# Side-chain replacements in a minibinder against a Gemella DnaD domain protein

The target was a DnaD N-terminal domain-containing protein from Gemella, possibly just one domain of the full protein.

Target sequence: MININTNGLLIDTDFLMNYKKHNLSGEEALFLLQINYLTEQGKKLFSVNSFSAALDMTENEVFDKLNILLRKEVIKLSKDNRIYFTIFSNEGYYSLRELLKLVERVSSKVMTSKEIDIVTSWFDKKYTKAEIDEALSISTNINYVNGILNNKSIKEQNINYESDDNLGYDWFGR

The starting design, a 64-residue minibinder with two helices: PIMDDVNYLYMSQKRELAARVRKTAAEQGYPPKDARKAFDDEEKAFLAKLRKQYNEIMAELRAQ

The site centred on a target helix running from Glu59 past Phe63 to Arg71, with a strand carrying Leu77 alongside. It offered a hydrophobic middle and a polar rim. Binder Leu9, Tyr10, Leu50 and Gln53 gathered around target Phe63, while salt bridges at either end joined binder Arg20 to target Glu59 and binder Glu60 to target Arg71.

All structures and binding effects here were computed rather than measured, and they may be mistaken.

## Trial 1: Y10K/E60H

With Y10K/E60H, the modelled interface deteriorated sharply from the start, which remained the running best. Binder Tyr10 had rested against target Phe63, and binder Glu60 had paired with target Arg71. The variant could not be placed with confidence, so its contacts were unknown. A charge beside the hydrophobic centre and the loss of an acid at the rim were both plausible causes.

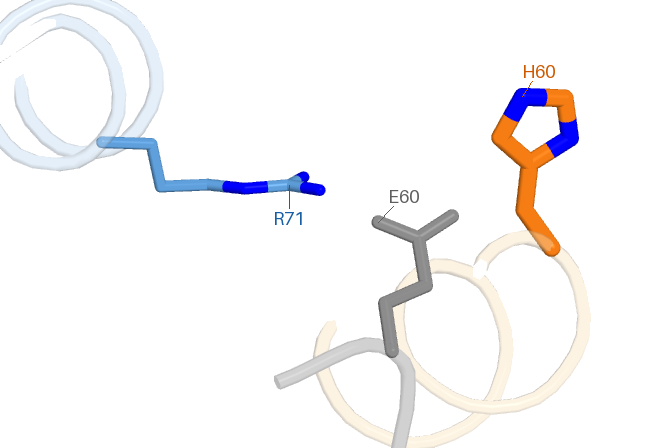
E60H near target Arg71, with the variant overlaid on the earlier pose, the old side chain in gray, the new one in orange and the target in blue. In every panel, a dashed line is a polar contact in that particular model; only those that persist from model to model count as bonds in the text.

## Trial 2: L50V

L50V alone made the modelled interface deteriorate severely. Binder Leu50 had reached from the second helix to target Phe63, and with valine no reliable pose emerged. Valine is shorter, branches close to the backbone and is less comfortable in a helix. Hydrophobicity alone therefore seemed insufficient here, and reach or shape probably mattered too.

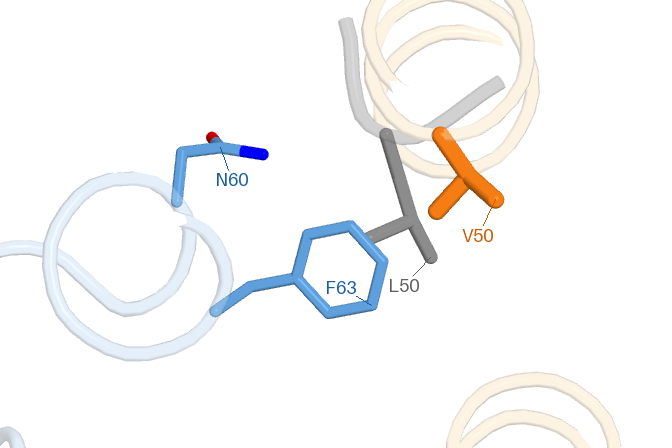
L50V beside target Asn60 and Phe63, superimposed on the earlier pose.

## Trial 3: D5M/E60Y/L61Q

The modelled interface deteriorated greatly with D5M/E60Y/L61Q. Binder Asp5 had lain against target Leu70 and Leu77 and hydrogen-bonded to the Leu77 backbone. Binder Glu60 had formed a salt bridge with target Arg71, which binder Leu61 only grazed. Removing both acids may have released two polar anchors at one end of the site, but the variant's placement was too uncertain to tell.

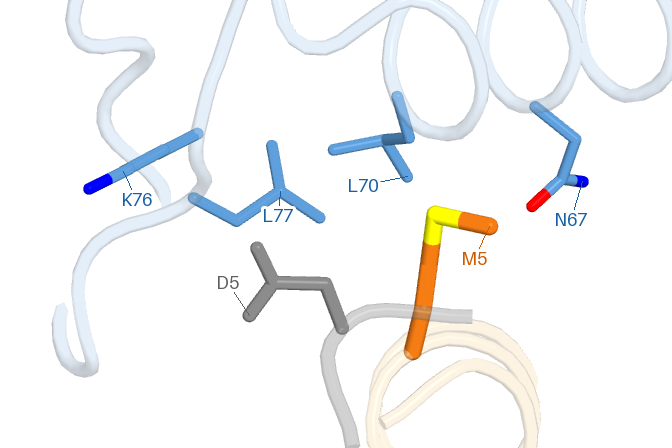
D5M near target Leu70, Lys76 and Leu77, overlaid on the earlier pose.

## Trial 4: I2S/F46Q/I57D

I2S/F46Q/I57D brought a large deterioration in the modelled interface, leaving no dependable pose. Binder Ile2 had touched target Arg71 and Glu73, binder Phe46 had covered target Glu59 and Asn60, and binder Ile57 had met target Asn67. Exchanging two isoleucines for small polar residues could have thinned the packing, although the three effects could not be separated.

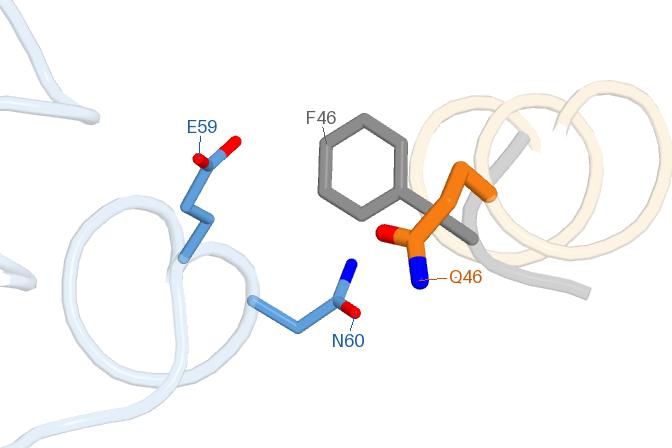
F46Q beside target Glu59 and Asn60, superimposed on the earlier pose.

## Trial 5: D5E/L50M

After D5E/L50M, the modelled interface deteriorated markedly. Both replacements were conservative, yet the binder no longer took up a convincing position. Glutamate kept the charge of binder Asp5 but added a methylene, perhaps spoiling the geometry of the hydrogen bond to the target Leu77 backbone. Binder position 50, against target Phe63, had changed as well, so this trial isolated neither.

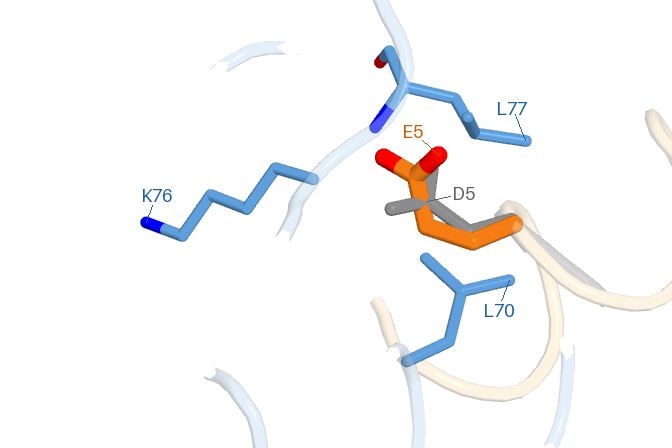
D5E near target Leu70, Lys76 and Leu77, laid over the earlier pose.

## Trial 6: D5Q/L9F/I57Y

D5Q/L9F/I57Y caused the modelled interface to deteriorate steeply. Binder Leu9 had nestled among target Phe46, Phe63, Leu66 and Leu77, where a rigid phenyl ring may not have fitted. The variant also lost the binder's Asp5 charge near the target strand and put a bulkier residue opposite target Asn67. Without a trustworthy pose, crowding remained only an inference.

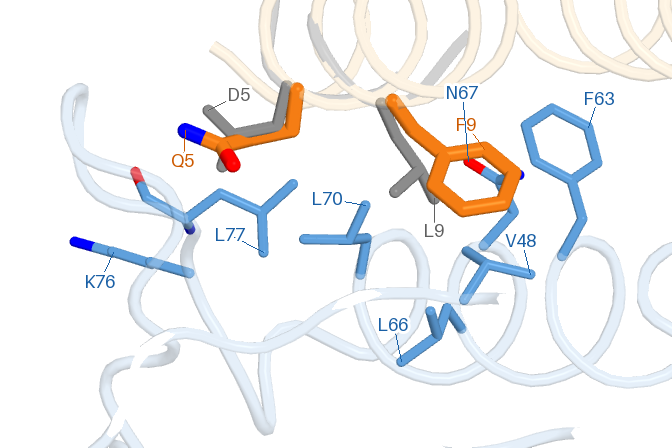
L9F and D5Q among target residues including Phe63, Leu66, Leu70 and Leu77, overlaid on the earlier pose.

## Trial 7: D5Y/K49L

The modelled interface deteriorated heavily under D5Y/K49L, and the start was still the running best. Tyrosine put a large ring where binder Asp5 had bonded to the target backbone, and leucine replaced the binder lysine lying against target Asn60. No reliable new contacts could be read. Every replacement of Asp5 had fared poorly, suggesting a need for a short acid, though each came with other changes.

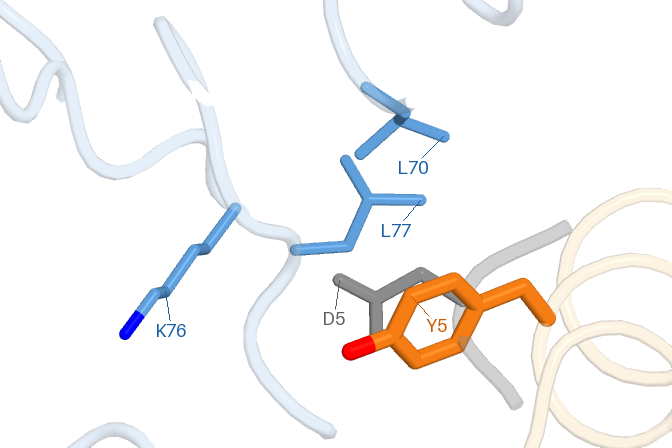
D5Y beside target Leu70, Lys76 and Leu77, superimposed on the earlier pose.

## Trial 8: F46Q/L50M

With F46Q/L50M, the modelled interface improved greatly, and this variant became the running best. Binder Phe46 had merely leaned on target Glu59 and Asn60, whereas Gln46 hydrogen-bonded to Glu59 and made a backbone hydrogen bond with Asn60. Binder Met50 kept the contact with target Phe63. The gain came even though binder Val6 left target Asn67 and binder Gln53 lost its hydrogen bonds to target Asn60.

An amide probably suited this polar rim better than a phenyl ring, while flexible methionine could adapt to the hydrophobic centre. Neither could take sole credit. Both had appeared in poor variants, in trials 4 and 5, so their value depended on the accompanying replacements.

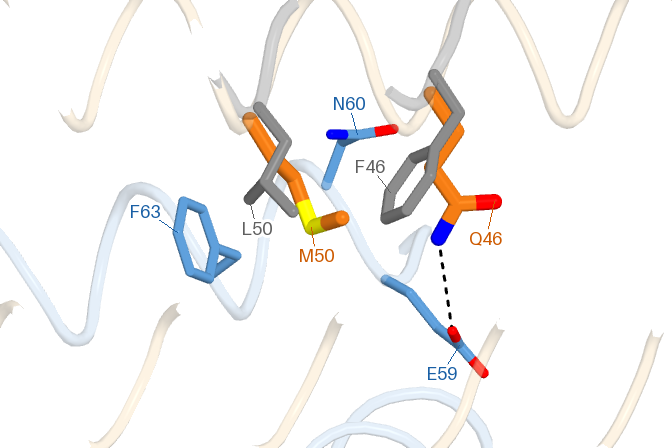
F46Q and L50M with target Glu59, Asn60 and Phe63, the old binder overlaid on the new pose.

## Trial 9: N7W/K44L/R62W

N7W/K44L/R62W made the modelled interface deteriorate sharply against the new running best. Binder Asn7, Lys44 and Arg62 had held no steady contact with the target, and the variant could not be placed reliably. Three polar side chains had become hydrophobic, but the contacts did not explain the result.

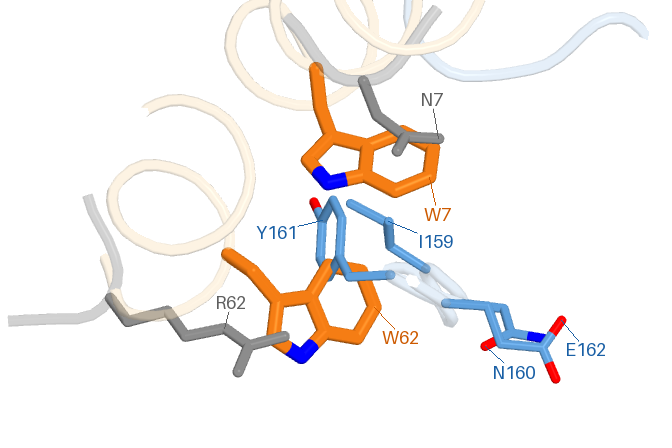
N7W and R62W with target Ile159, Asn160, Tyr161 and Glu162, laid over the earlier pose.

## Trial 10: L17P/F39V/E60A

L17P/F39V/E60A led to a severe deterioration of the modelled interface, with no credible pose. Binder Leu17 and Phe39 had lacked persistent target contacts, but alanine at binder position 60 could not keep the salt bridge to target Arg71. Proline, which has no backbone amide hydrogen, may also have disrupted the binder's first helix.

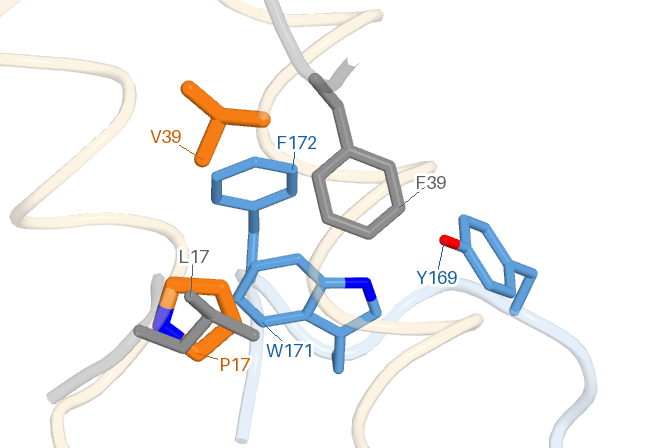
F39V and L17P near target Tyr169, Trp171 and Phe172, overlaid on the earlier pose.

## Trial 11: L47P

On its own, L47P was enough for the modelled interface to deteriorate drastically. Binder Leu47 had made no consistent target contact, yet the variant's placement became uncertain. The likely cause was indirect: proline could have distorted the second helix just where it presented binder Gln46 and Met50 to the target.

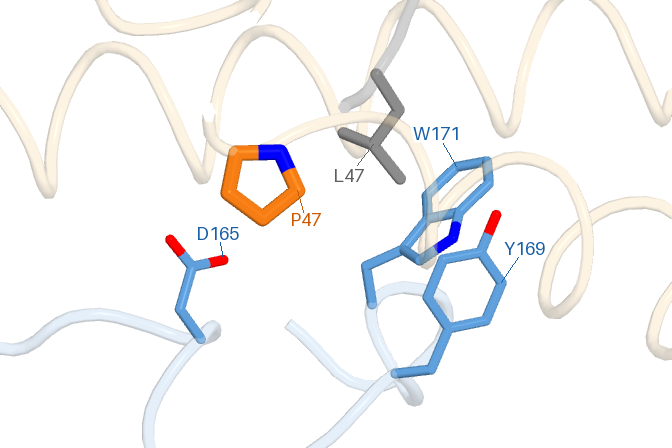
L47P with target Asp165, Tyr169 and Trp171, superimposed on the earlier pose.

## Trial 12: R20K

The modelled interface deteriorated strongly with R20K. Binder Lys20 still formed a salt bridge with target Glu59, but the backbone hydrogen bond between binder Gln46 and target Asn60 disappeared. Positive charge alone was apparently insufficient. Arginine's longer reach and its flat guanidinium group, with several hydrogen-bond donors, may have held this polar cluster in a better arrangement.

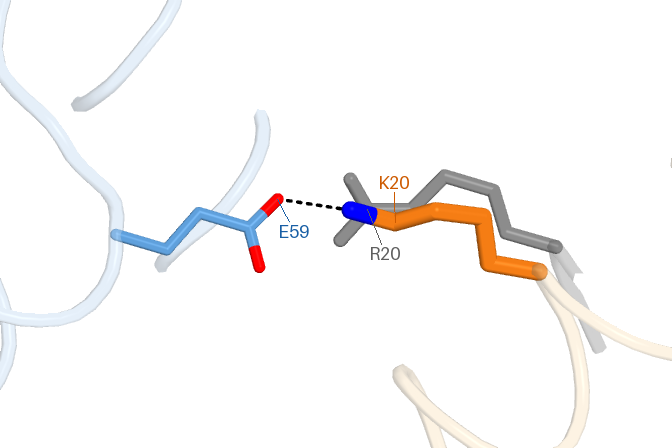
R20K beside target Glu59.

## Trial 13: P1S/R22K/Q53T

P1S/R22K/Q53T improved the modelled interface, and all three replacements were carried forward. Binder positions 1 and 22 had no steady target contact before or after, while Thr53 lay against target Phe63 as Gln53 had. A compact side chain with both a methyl and a hydroxyl may have suited the border of the hydrophobic patch. Still, the unchanged contacts neither explained the gain nor assigned it to one replacement.

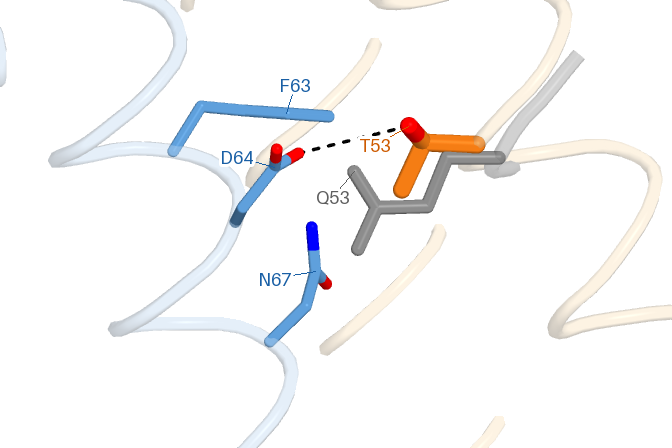
Q53T with target Phe63, Asp64 and Asn67.

## Trial 14: R20E/M50L

Under R20E/M50L, the modelled interface deteriorated greatly and the pose became unreliable. Binder Arg20 had paired with target Glu59, so a glutamate there would be expected to turn attraction into repulsion. Binder Met50, against target Phe63, also reverted to leucine. The charge reversal was the stronger suspect, since leucine had supported a defined pose at the start, but both could have contributed.

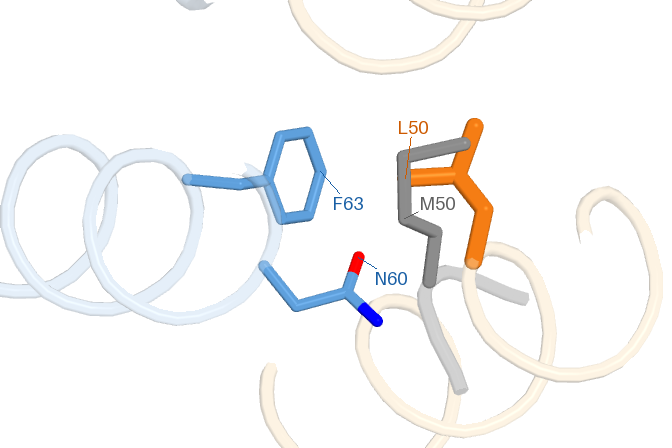
M50L beside target Asn60 and Phe63.

## Trial 15: Y8R/T24R

Y8R/T24R produced a large deterioration in the modelled interface. Binder Tyr8 had lain along target Leu77 and Lys79, hydrogen-bonding to the Lys79 backbone and to Asn81, while binder Thr24 had no regular partner. The variant gave no clear pose. Arginine may have been a poor substitute for the ring and its hydroxyl, especially next to a target lysine.

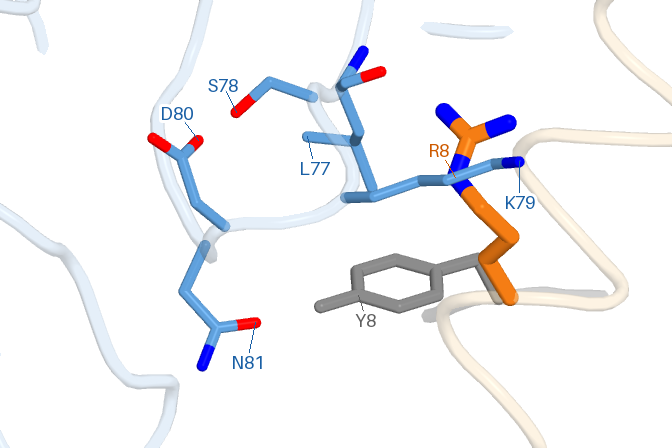
Y8R along target Leu77 to Asn81, laid over the earlier pose.

## Trial 16: F39M

The modelled interface improved with F39M, which joined the running best. Phe39, in the binder's loop, had made no lasting target contact, whereas Met39 settled against Phe172 near the target's C terminus. Binder Ala18 also gained contacts with target Trp171 and Phe172, and binder Lys22 with Trp171.

This single replacement could be credited with the gain. Flexible methionine may have made room for the target's aromatic tail to lie against the binder, adding a second hydrophobic patch.

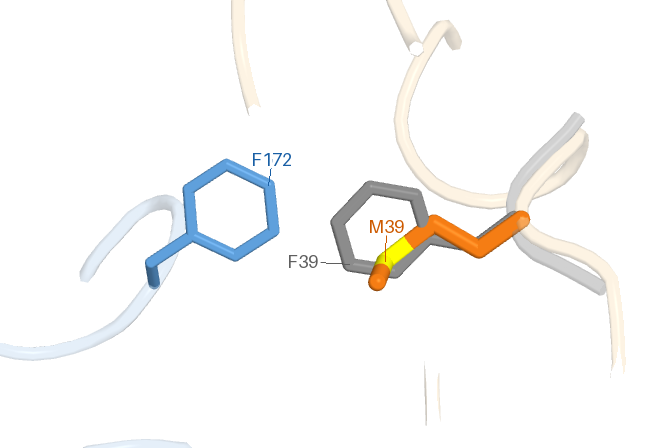
F39M beside target Phe172, with the old binder superimposed on the new pose.

## Trial 17: I2K/Y8N/Q13F

With I2K/Y8N/Q13F, the modelled interface deteriorated substantially. Binder Lys2 added a salt bridge to target Glu73 and a hydrogen bond to the target Arg71 backbone. Binder Asn8 bonded to the target Leu77 backbone, in place of tyrosine's packing on Leu77 and bond to Asn81. Binder Gln13 had touched target Val48 and Phe63 and bonded to Glu59, but Phe13 only brushed Glu59.

Elsewhere, binder Ser12 and Arg15 gained hydrogen bonds, while binder Lys49 and Thr53 lost the polar links they had by then formed with target Asp64. The new contacts apparently could not repay the losses along the target's central helix.

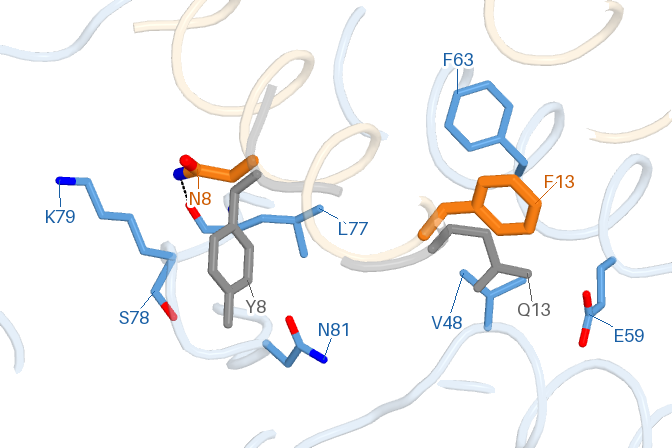
Y8N and Q13F with target residues including Val48, Glu59, Phe63, Leu77 and Asn81.

## Trial 18: D4F/M50F/N55Y

D4F/M50F/N55Y made the modelled interface deteriorate steeply. Binder Asp4 had hydrogen-bonded to target Tyr161, whereas Phe4 merely skimmed target Lys79. Binder Phe50 touched target Glu59 and Asn60 as well as Phe63, and binder position 55 still had no steady contact. Binder Ala18, Lys22 and Arg36 each lost a contact with target Trp171 or Phe172. A looser hold on the tail may have outweighed the broader contact at position 50.

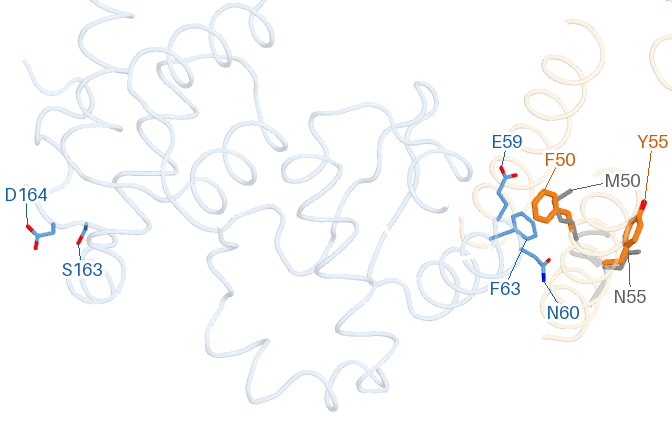
M50F and N55Y with target Glu59, Asn60, Phe63, Ser163 and Asp164.

## Trial 19: K14F/N55K

The modelled interface deteriorated severely after K14F/N55K, with no dependable placement. Binder Lys14 had only lightly touched target Phe172 and Arg174, and binder Asn55 had no stable partner. A new ring might have disturbed the seating of the target's tail, but such sparse contacts left the result unexplained.

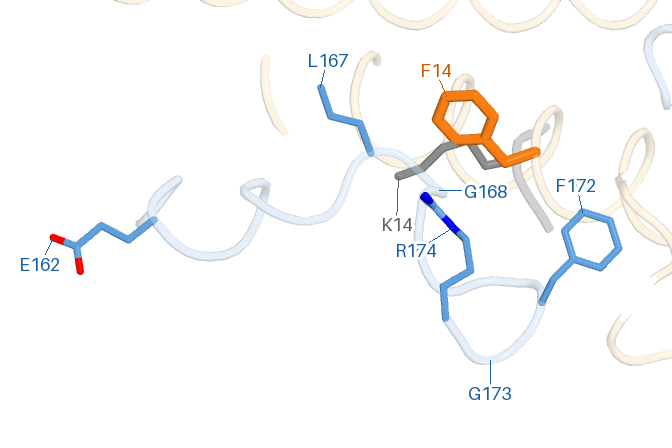
K14F near target residues including Phe172, Gly173 and Arg174.

## The overall best design

The best design came from trial 16 and carried P1S/R22K/F39M/F46Q/L50M/Q53T. Its modelled interface was confidently predicted and greatly improved over the start.

Final sequence: SIMDDVNYLYMSQKRELAARVKKTAAEQGYPPKDARKAMDDEEKAQLAKMRKTYNEIMAELRAQ

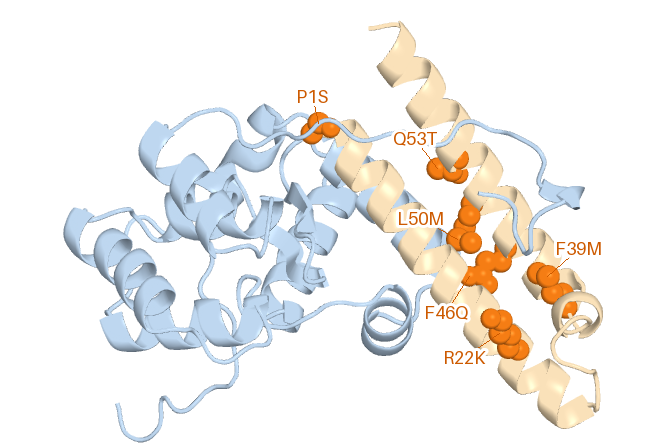
The whole final complex, with the target in pale blue, the binder in pale orange and the side chains that differ from the start as orange spheres.

## What this target wants from a binder

The predictions favored close packing around target Phe63, supplied by binder Leu9, Tyr10, Met50 and Thr53. At binder position 50, they preferred leucine to valine, and methionine did best in company with Gln46. They also favored flexible Met39, which together with binder Leu17, Ala18, Lys22, Arg36 and Leu47 received target Trp171 and Phe172.

At the rim, the favored design matched polar groups in shape as well as charge. Target Glu59 took an arginine at binder position 20 and glutamines at 13 and 46. Binder Asp5 and Tyr8 held the target strand region around Leu77 and Asn81, binder Asp4 bonded to target Tyr161, and binder Lys49 and Glu60 paired with target Asp64 and Arg71, respectively.

The clearest things to avoid, each tested alone, were valine at binder position 50, lysine at 20 and proline at 47 within the helix. Combined replacements argued more tentatively against changing binder Asp5, Tyr8 or Glu60, or putting phenylalanine at 9, 13 or 50. Overall, the predictions favored intact helices, adaptable hydrophobic side chains against the target's aromatic rings, and well-fitted polar partners around them.